# A nanobody interface with a BrnT family toxin

The starting design was a 124-residue nanobody that sat against a BrnT family toxin from Alphaproteobacteria, mainly through its CDR2 and CDR3 loops.

Target: MDLDWHPAKSDKNLAERGFGFDCAALVFLGPVLAKVDGRADCGEVRVNALGEIDGVVYHVTYTDREEVRWIISARRADRKERRLWLAFLSNS

Starting binder: QVQLVETGGGLVQPGGSLRLSCTASGFTFSSYPMNWVRQAPGKGLEWLSGIMAKKGIASYADSVKGRFTISRDNAKNTLYLQMNSLQPDDTAVYFCARSDLRTGYRGVGGFDYWGQGTQVTVSS

Structure prediction before any mutation:
């Protein structure tokens, strides 16, 4: 299984948030705290993942289709999410 | 049957360079992330670098960042590691290993197929 995304969404994220999905994708090469999004419908399951790149925690939303993981959105984690992340690492 | 075969190891002087190759067969190489791992004498396994299949996104351990470059040629089913500025503590057996995003991150313990390794020796 490998990664993909829509280039226009990544370009928008870069313009608005200062990083693209190519950066956000790096979270999947390390530990990930994942939770299924309760709003999944029509057979599409969305997952919210927390992961760390160079000391910064990111929130990445993805869906797995066939052989590909699709990144849907990415942002920096908020304060509550960073606390969840630190608790996860302490219990790992 | 899945096979990974590393080549390109050898003896090199400090400051020198080597390029390792890993040839893959028995699976769809272009569908899997690939990794380089080494084991120095008397030490455990150390993950060095990984690369995604489609987008070619790579990550590196701090110990090799800036000196080593991972790449892949999906048409040739081959993974590469360019190693520059080699030092004696880079002496190790170097392995390529396959990972899968579906299994989640488990460090080197999560890699499902490994090559036999190639020896790299850095000595003056």

Numbering runs sequentially along each chain, without an antibody scheme. All structures were predicted, and all differences in binding were scored by a computational model rather than measured.

CDR2 lay along target residues Asp2 to Trp5 and reached a helical patch containing Leu26, Phe28 and Leu29. CDR3 touched the target's N-terminus, Leu29 to Pro31, Glu67 and Arg69. Each mutant made two changes to the incumbent, the best binder so far.

## 1. Met52Leu and Ser59Arg

In CDR2, Met52 rested against target Leu3, Phe28 and Leu29, and Ser59 against Leu29. The mutant was superior by the score and became the incumbent.

Leu52 kept both target leucines but lost Phe28. Arg59 lay against target Leu26 and Leu29 and hydrogen-bonded to the backbone of Leu26 and Glu52. Arginine's long reach may have helped, although neither change was tested alone.

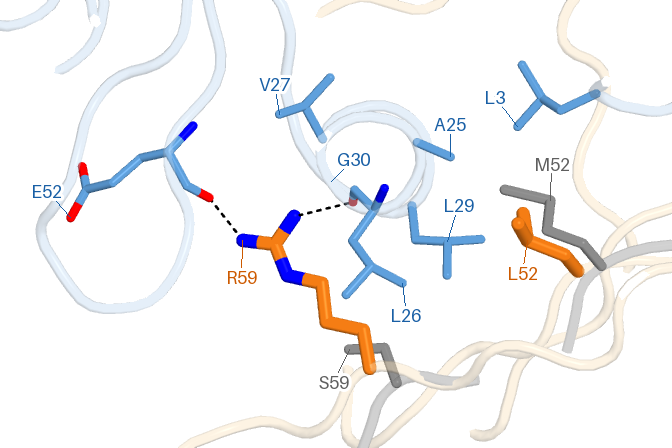
Ser59Arg and Met52Leu near target Leu3, Leu26, Leu29 and Glu52, with old side chains gray, new ones orange and target residues blue. Throughout, dashed lines are the polar contacts of just the one model drawn; the text follows the consensus of the predictions, so the two can differ.

## 2. Lys55Tyr and Val108Leu

Lys55 touched target Trp5 and formed a salt bridge with Asp4, while Val108 in CDR3 had no steady partner. By the score this pair was superior, and both changes were carried forward.

Tyr55 contacted the same target residues and hydrogen-bonded to Asp4, while binder Lys54 took over the salt bridge. Leu108 made no steady contact. An aromatic ring plausibly suited the neighboring tryptophan.

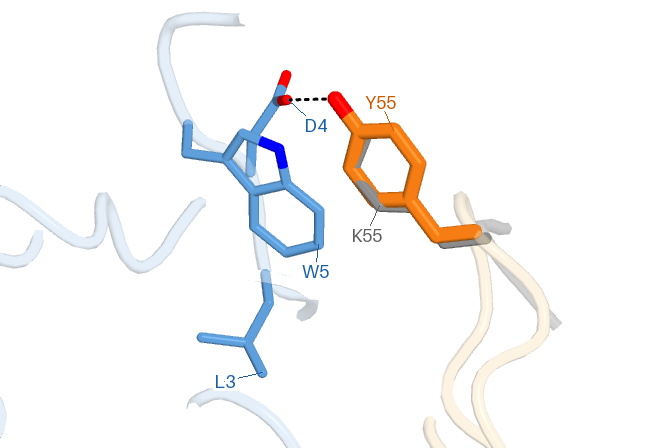
Lys55Tyr beside target Leu3, Asp4 and Trp5.

## 3. Arg59Asn and Tyr105Phe

Arg59 bonded to the target backbone at Leu26 and Glu52, and Tyr105 in CDR3 lay on target Gly30 and Pro31. The result was inferior by the score.

Phe105 preserved the loop contacts, but Asn59 only touched target Leu26. Asparagine was probably too short to replace arginine's hydrogen bonds.

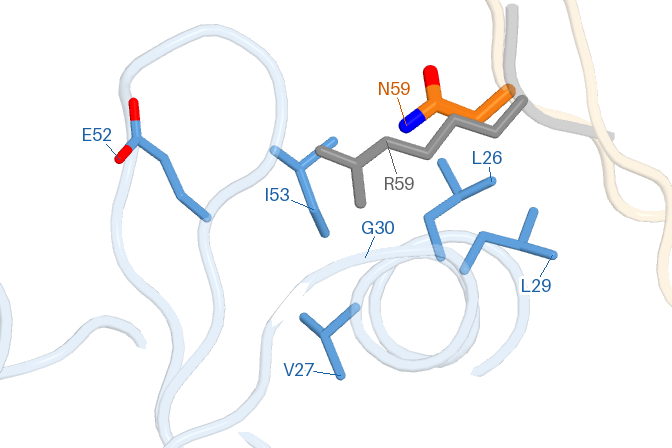
Arg59Asn among target Leu26, Leu29 and Glu52.

## 4. Ala53Arg and Asp100Glu

Ala53 in CDR2 sat against target Asp2 and bonded to it through its own backbone. Asp100 in CDR3 hydrogen-bonded to the backbone of target Met1. This mutant was far inferior by the score.

It could not be placed reliably on the target. Both side chains grew, so crowding at the target's N-terminus is one possible cause.

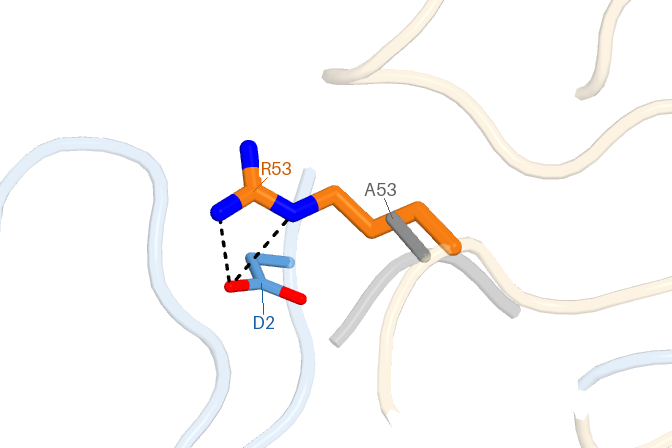
Ala53Arg next to target Asp2.

## 5. Leu52Asp and Lys54Asn

Leu52 contacted target Leu3 and Leu29, while Lys54 paired with target Asp4 and made a backbone hydrogen bond to Asp2. The score rated the mutant far inferior.

Its position was left uncertain. Putting a carboxylate between leucines while removing a salt bridge was likely costly.

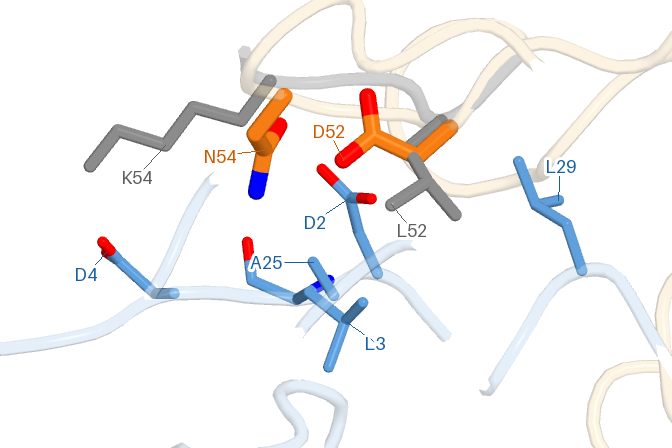
Leu52Asp and Lys54Asn laid onto the earlier design's pose, near target Asp2, Leu3, Asp4 and Leu29.

## 6. Arg102Ile and Tyr105Trp

Arg102 in CDR3 touched target Met1, bonded to the Glu66 backbone and formed a salt bridge with Glu67. Tyr105 covered target Gly30 and Pro31. The pair proved far inferior by the score.

No dependable complex emerged. Isoleucine cannot supply arginine's polar interactions, and tryptophan may have fitted the loop poorly.

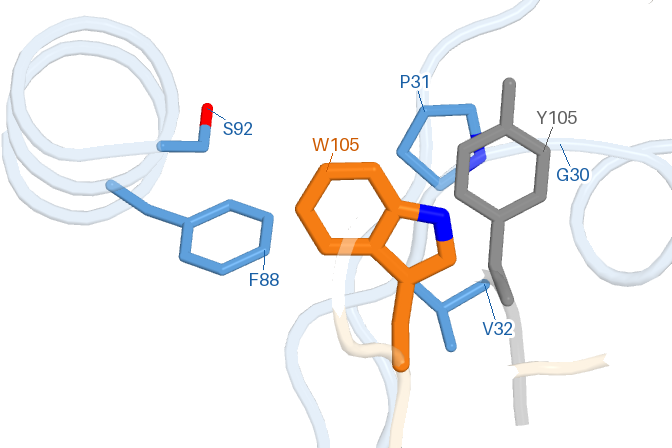
Tyr105Trp near target Gly30, Pro31, Val32 and Phe88.

## 7. Asp100Arg and Tyr105Trp

Asp100 held the backbone of target Met1, and Tyr105 met target Gly30 and Pro31. By the score, the mutant was far inferior.

The prediction settled on no clear arrangement. Reversing the charge near the target's amino terminus may have hurt, but Trp105 could equally have been responsible.

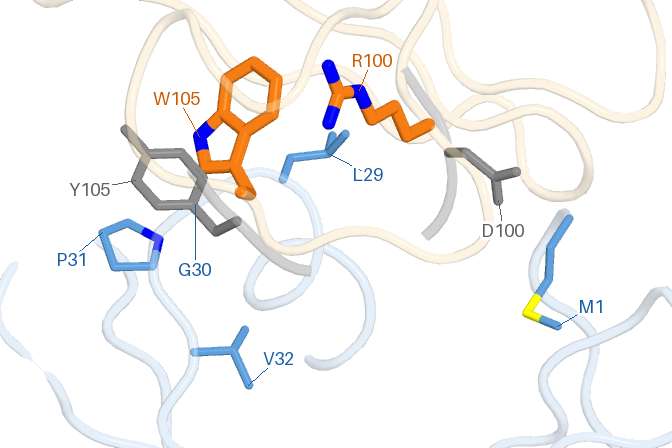
Asp100Arg and Tyr105Trp laid onto the earlier design's pose, with target Met1, Gly30 and Pro31.

## 8. Asp100Ser and Leu101His

Asp100 bonded to target Met1, and its neighbor Leu101 nestled among target Met1, Asp2, Leu3 and Arg69. Replacing both gave a design far inferior by the score.

Its contacts could not be read reliably. Serine removed a charge, and polar histidine perhaps suited the partly hydrophobic site less well than leucine.

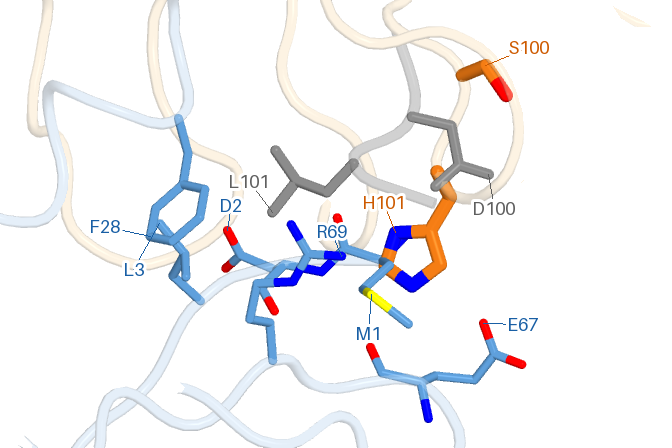
Asp100Ser and Leu101His laid onto the earlier design's pose, near target Met1, Leu3 and Arg69.

## 9. Ala53Ser and Tyr55Pro

Ala53 engaged target Asp2, and Tyr55 engaged target Asp4 and Trp5. The mutant came out inferior by the score.

Neither new residue kept a steady contact, and binder Lys54 lost its hold on target Asp2 and Asp4. Proline restricts the backbone and may have reshaped this whole stretch of CDR2.

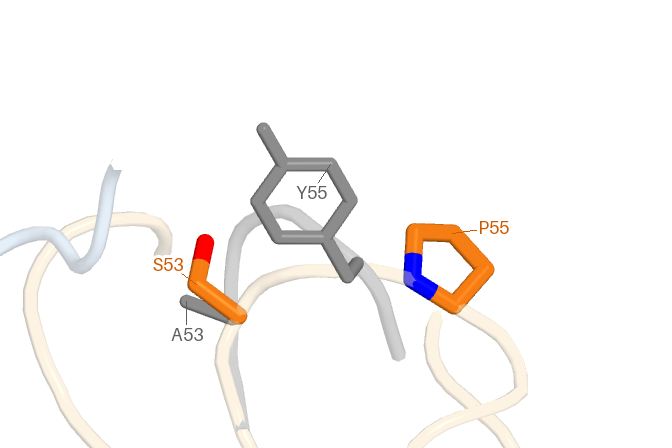
Ala53Ser and Tyr55Pro, with the old binder laid onto the new pose and no target residue close enough to draw.

## 10. Ser31Gly and Leu101Pro

Ser31 in CDR1 shared a backbone hydrogen bond with target Met1, and Leu101 touched target Met1, Asp2, Leu3 and Arg69. The score judged this combination inferior.

Gly31 bonded to the backbones of target Met1 and Asp2, but Pro101 lost Asp2 and Leu3, and binder Ile57 lost target Trp5. The thinner packing probably outweighed the added bond.

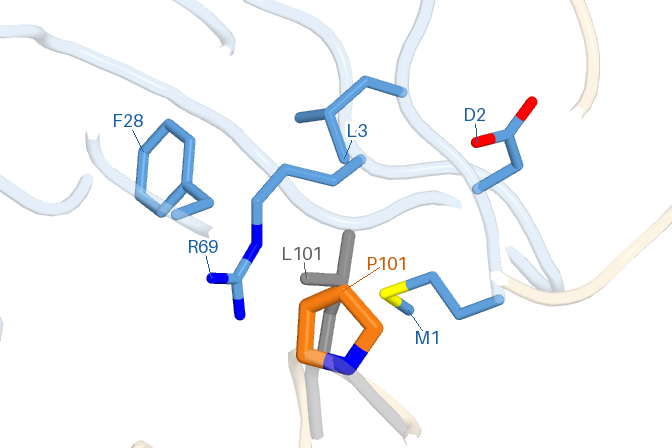
Leu101Pro among target Met1, Asp2, Leu3 and Arg69.

## 11. Arg59Ser and Tyr105Gly

Arg59 bridged the backbones of target Leu26 and Glu52, while Tyr105 leaned on target Gly30 and Pro31. The mutant was inferior to the incumbent by the score.

Ser59 merely touched target Leu26, and Gly105 grazed target Pro31, Val32 and Phe88. Binder Ala53 and Ile57 also lost contacts, suggesting that trimming two large side chains loosened the wider fit.

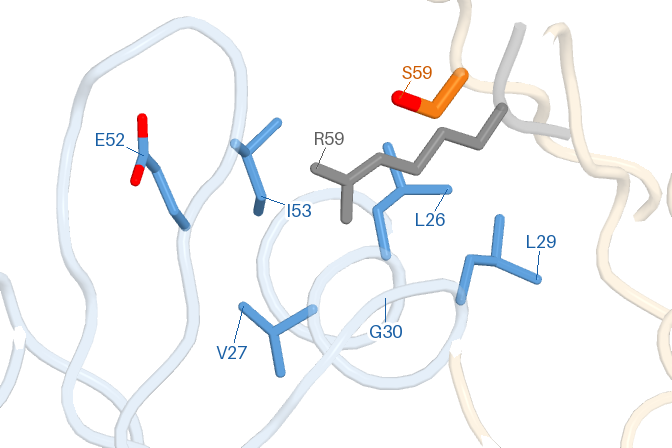
Arg59Ser near target Leu26, Leu29 and Glu52.

## 12. Arg59Trp and Asp100Ser

Both old residues hydrogen-bonded to the target backbone, Arg59 at Leu26 and Glu52, and Asp100 at Met1. The outcome was far inferior by the score.

No trustworthy placement was found. Losing polar anchors at two separate sites could explain this.

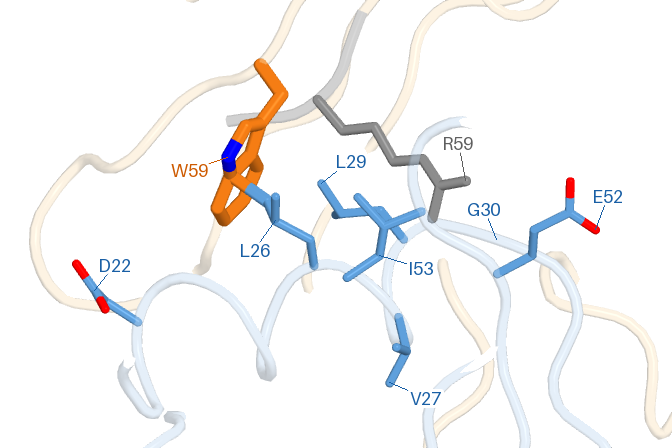
Arg59Trp beside target Asp22, Leu26, Leu29 and Glu52.

## 13. Tyr55Phe and Tyr105Leu

Tyr55 bonded to target Asp4 and lay against Trp5, while Tyr105 contacted target Gly30 and Pro31. By the score, their replacement was far inferior.

The binding geometry was unresolved, so no contacts explained the size of the drop. The hydroxyl at binder position 55, the tyrosine at 105, or both may have mattered.

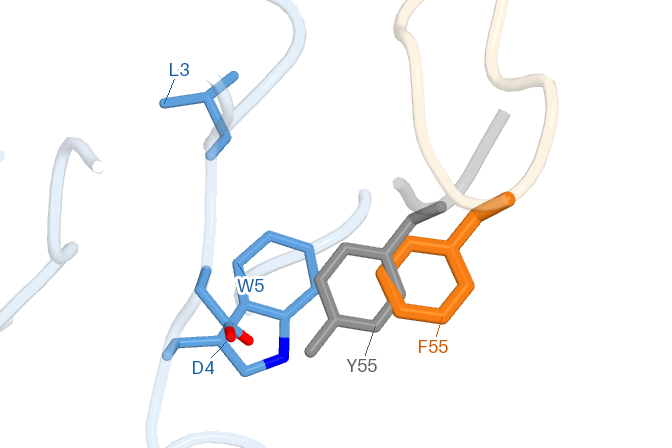
Tyr55Phe with target Leu3, Asp4 and Trp5.

## 14. Pro33Ile and Leu108Val

Pro33 in CDR1 only brushed target Met1, and Leu108 had no steady partner. This mutant was far superior by the score and became the incumbent.

Ile33 fitted against target Asp2, Leu3 and Leu29 and took over the backbone bond to Met1 from binder Ser31. Binder Tyr32 gained contact with target Met1, while the restored Val108 made no steady contact. Unlike proline, isoleucine has a backbone NH to donate, which together with its hydrophobic side chain offers a likely explanation.

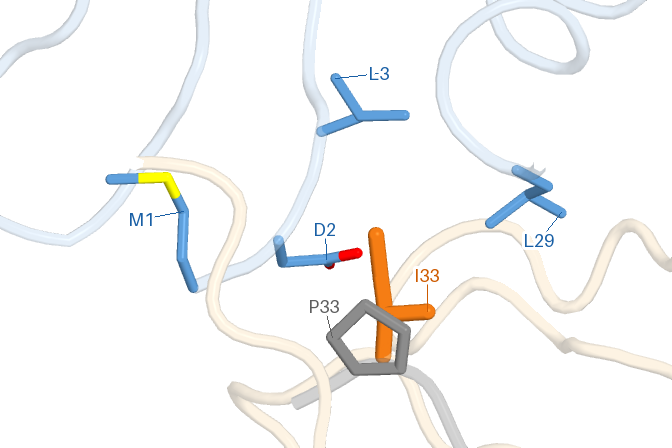
Pro33Ile near target Met1, Asp2, Leu3 and Leu29.

## 15. Tyr32Arg and Ser99Met

Tyr32 rested on target Met1, which Ser99 in CDR3 scarcely reached. The mutant was about level by the score, and the incumbent stayed.

Met99 gained target Leu29, but Arg32 only skimmed target Met1, and binder Ile33 lost its backbone bond. The gain and losses may have cancelled.

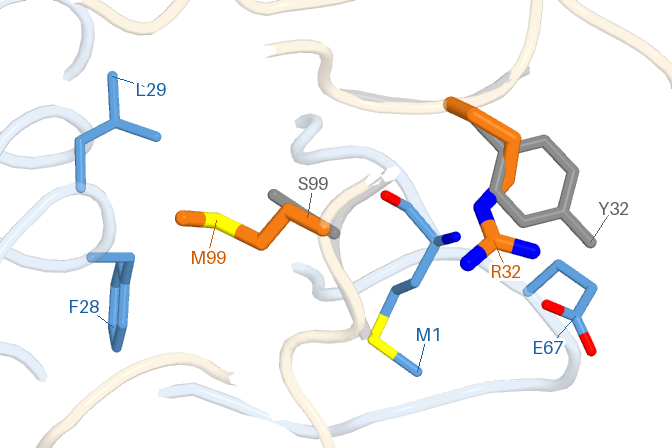
Tyr32Arg and Ser99Met with target Met1, Phe28, Leu29 and Glu67.

## 16. Lys54Arg and Tyr55Pro

Lys54 engaged target Asp2 and Asp4, and Tyr55 met target Asp4 and Trp5. The score marked this pair as far inferior.

The complex could not be modelled with confidence. Since arginine kept the charge, suspicion falls on proline distorting CDR2, though its effect was not isolated.

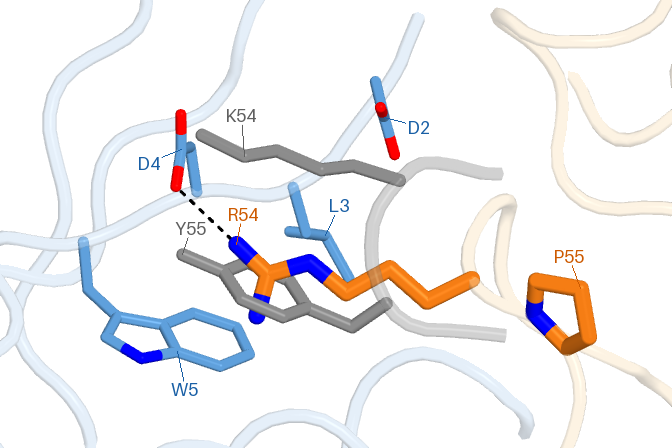
Lys54Arg and Tyr55Pro along target Asp2, Leu3, Asp4 and Trp5.

## 17. Tyr32Met and Ile33Arg

Tyr32 touched target Met1, while Ile33 bonded to that residue and contacted target Asp2, Leu3 and Leu29. The mutant ranked far inferior by the score.

Its orientation on the target was unclear. A long, charged arginine probably fitted badly beside the two leucines.

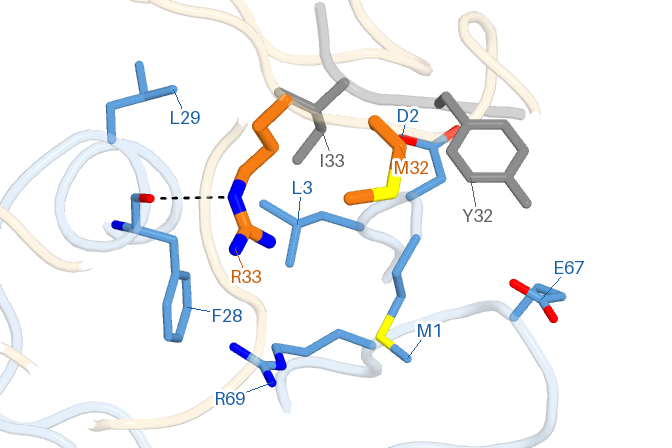
Tyr32Met and Ile33Arg near target Met1, Asp2, Leu3 and Leu29.

## The final design and what the target favors

The best design was mutant 14, far superior to the start by the score and with a confidently predicted interface. It carried Pro33Ile, Met52Leu, Lys55Tyr and Ser59Arg.

Final binder: QVQLVETGGGLVQPGGSLRLSCTASGFTFSSYIMNWVRQAPGKGLEWLSGILAKYGIARYADSVKGRFTISRDNAKNTLYLQMNSLQPDDTAVYFCARSDLRTGYRGVGGFDYWGQGTQVTVSS

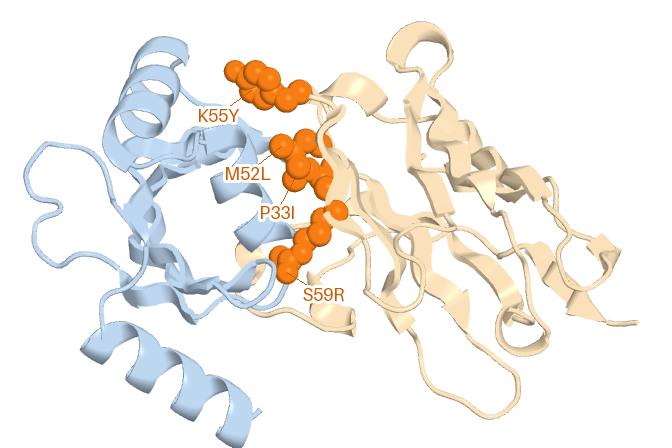
The final complex, with the target pale blue, the binder pale orange and side chains that differ from the start as orange spheres.

The predictions favored aliphatic side chains at binder positions 33, 52 and 101 around target Leu3, with the first two also reaching Leu29. Backbone hydrogen bonds from binder residues 31, 33, 53 and 54 held target Met1 and Asp2.

Around that core, the preferred binder had a small residue at 53, tyrosine at 55 against target Asp4 and Trp5, and arginine at 59 reaching the target backbone. Positive side chains at binder positions 54, 65 and 102 paired with target Asp4, Asp54 and Glu67, respectively. Binder Asp100 and Tyr105 were not among the final steady contacts, yet every mutant replacing either was inferior.

Because changes came in pairs, these preferences are inferences. On that basis, the predictions argued against charge at binder positions 33 and 52, proline at 33, 55 and 101, bulk at 53, and giving up arginine at 59 or 102.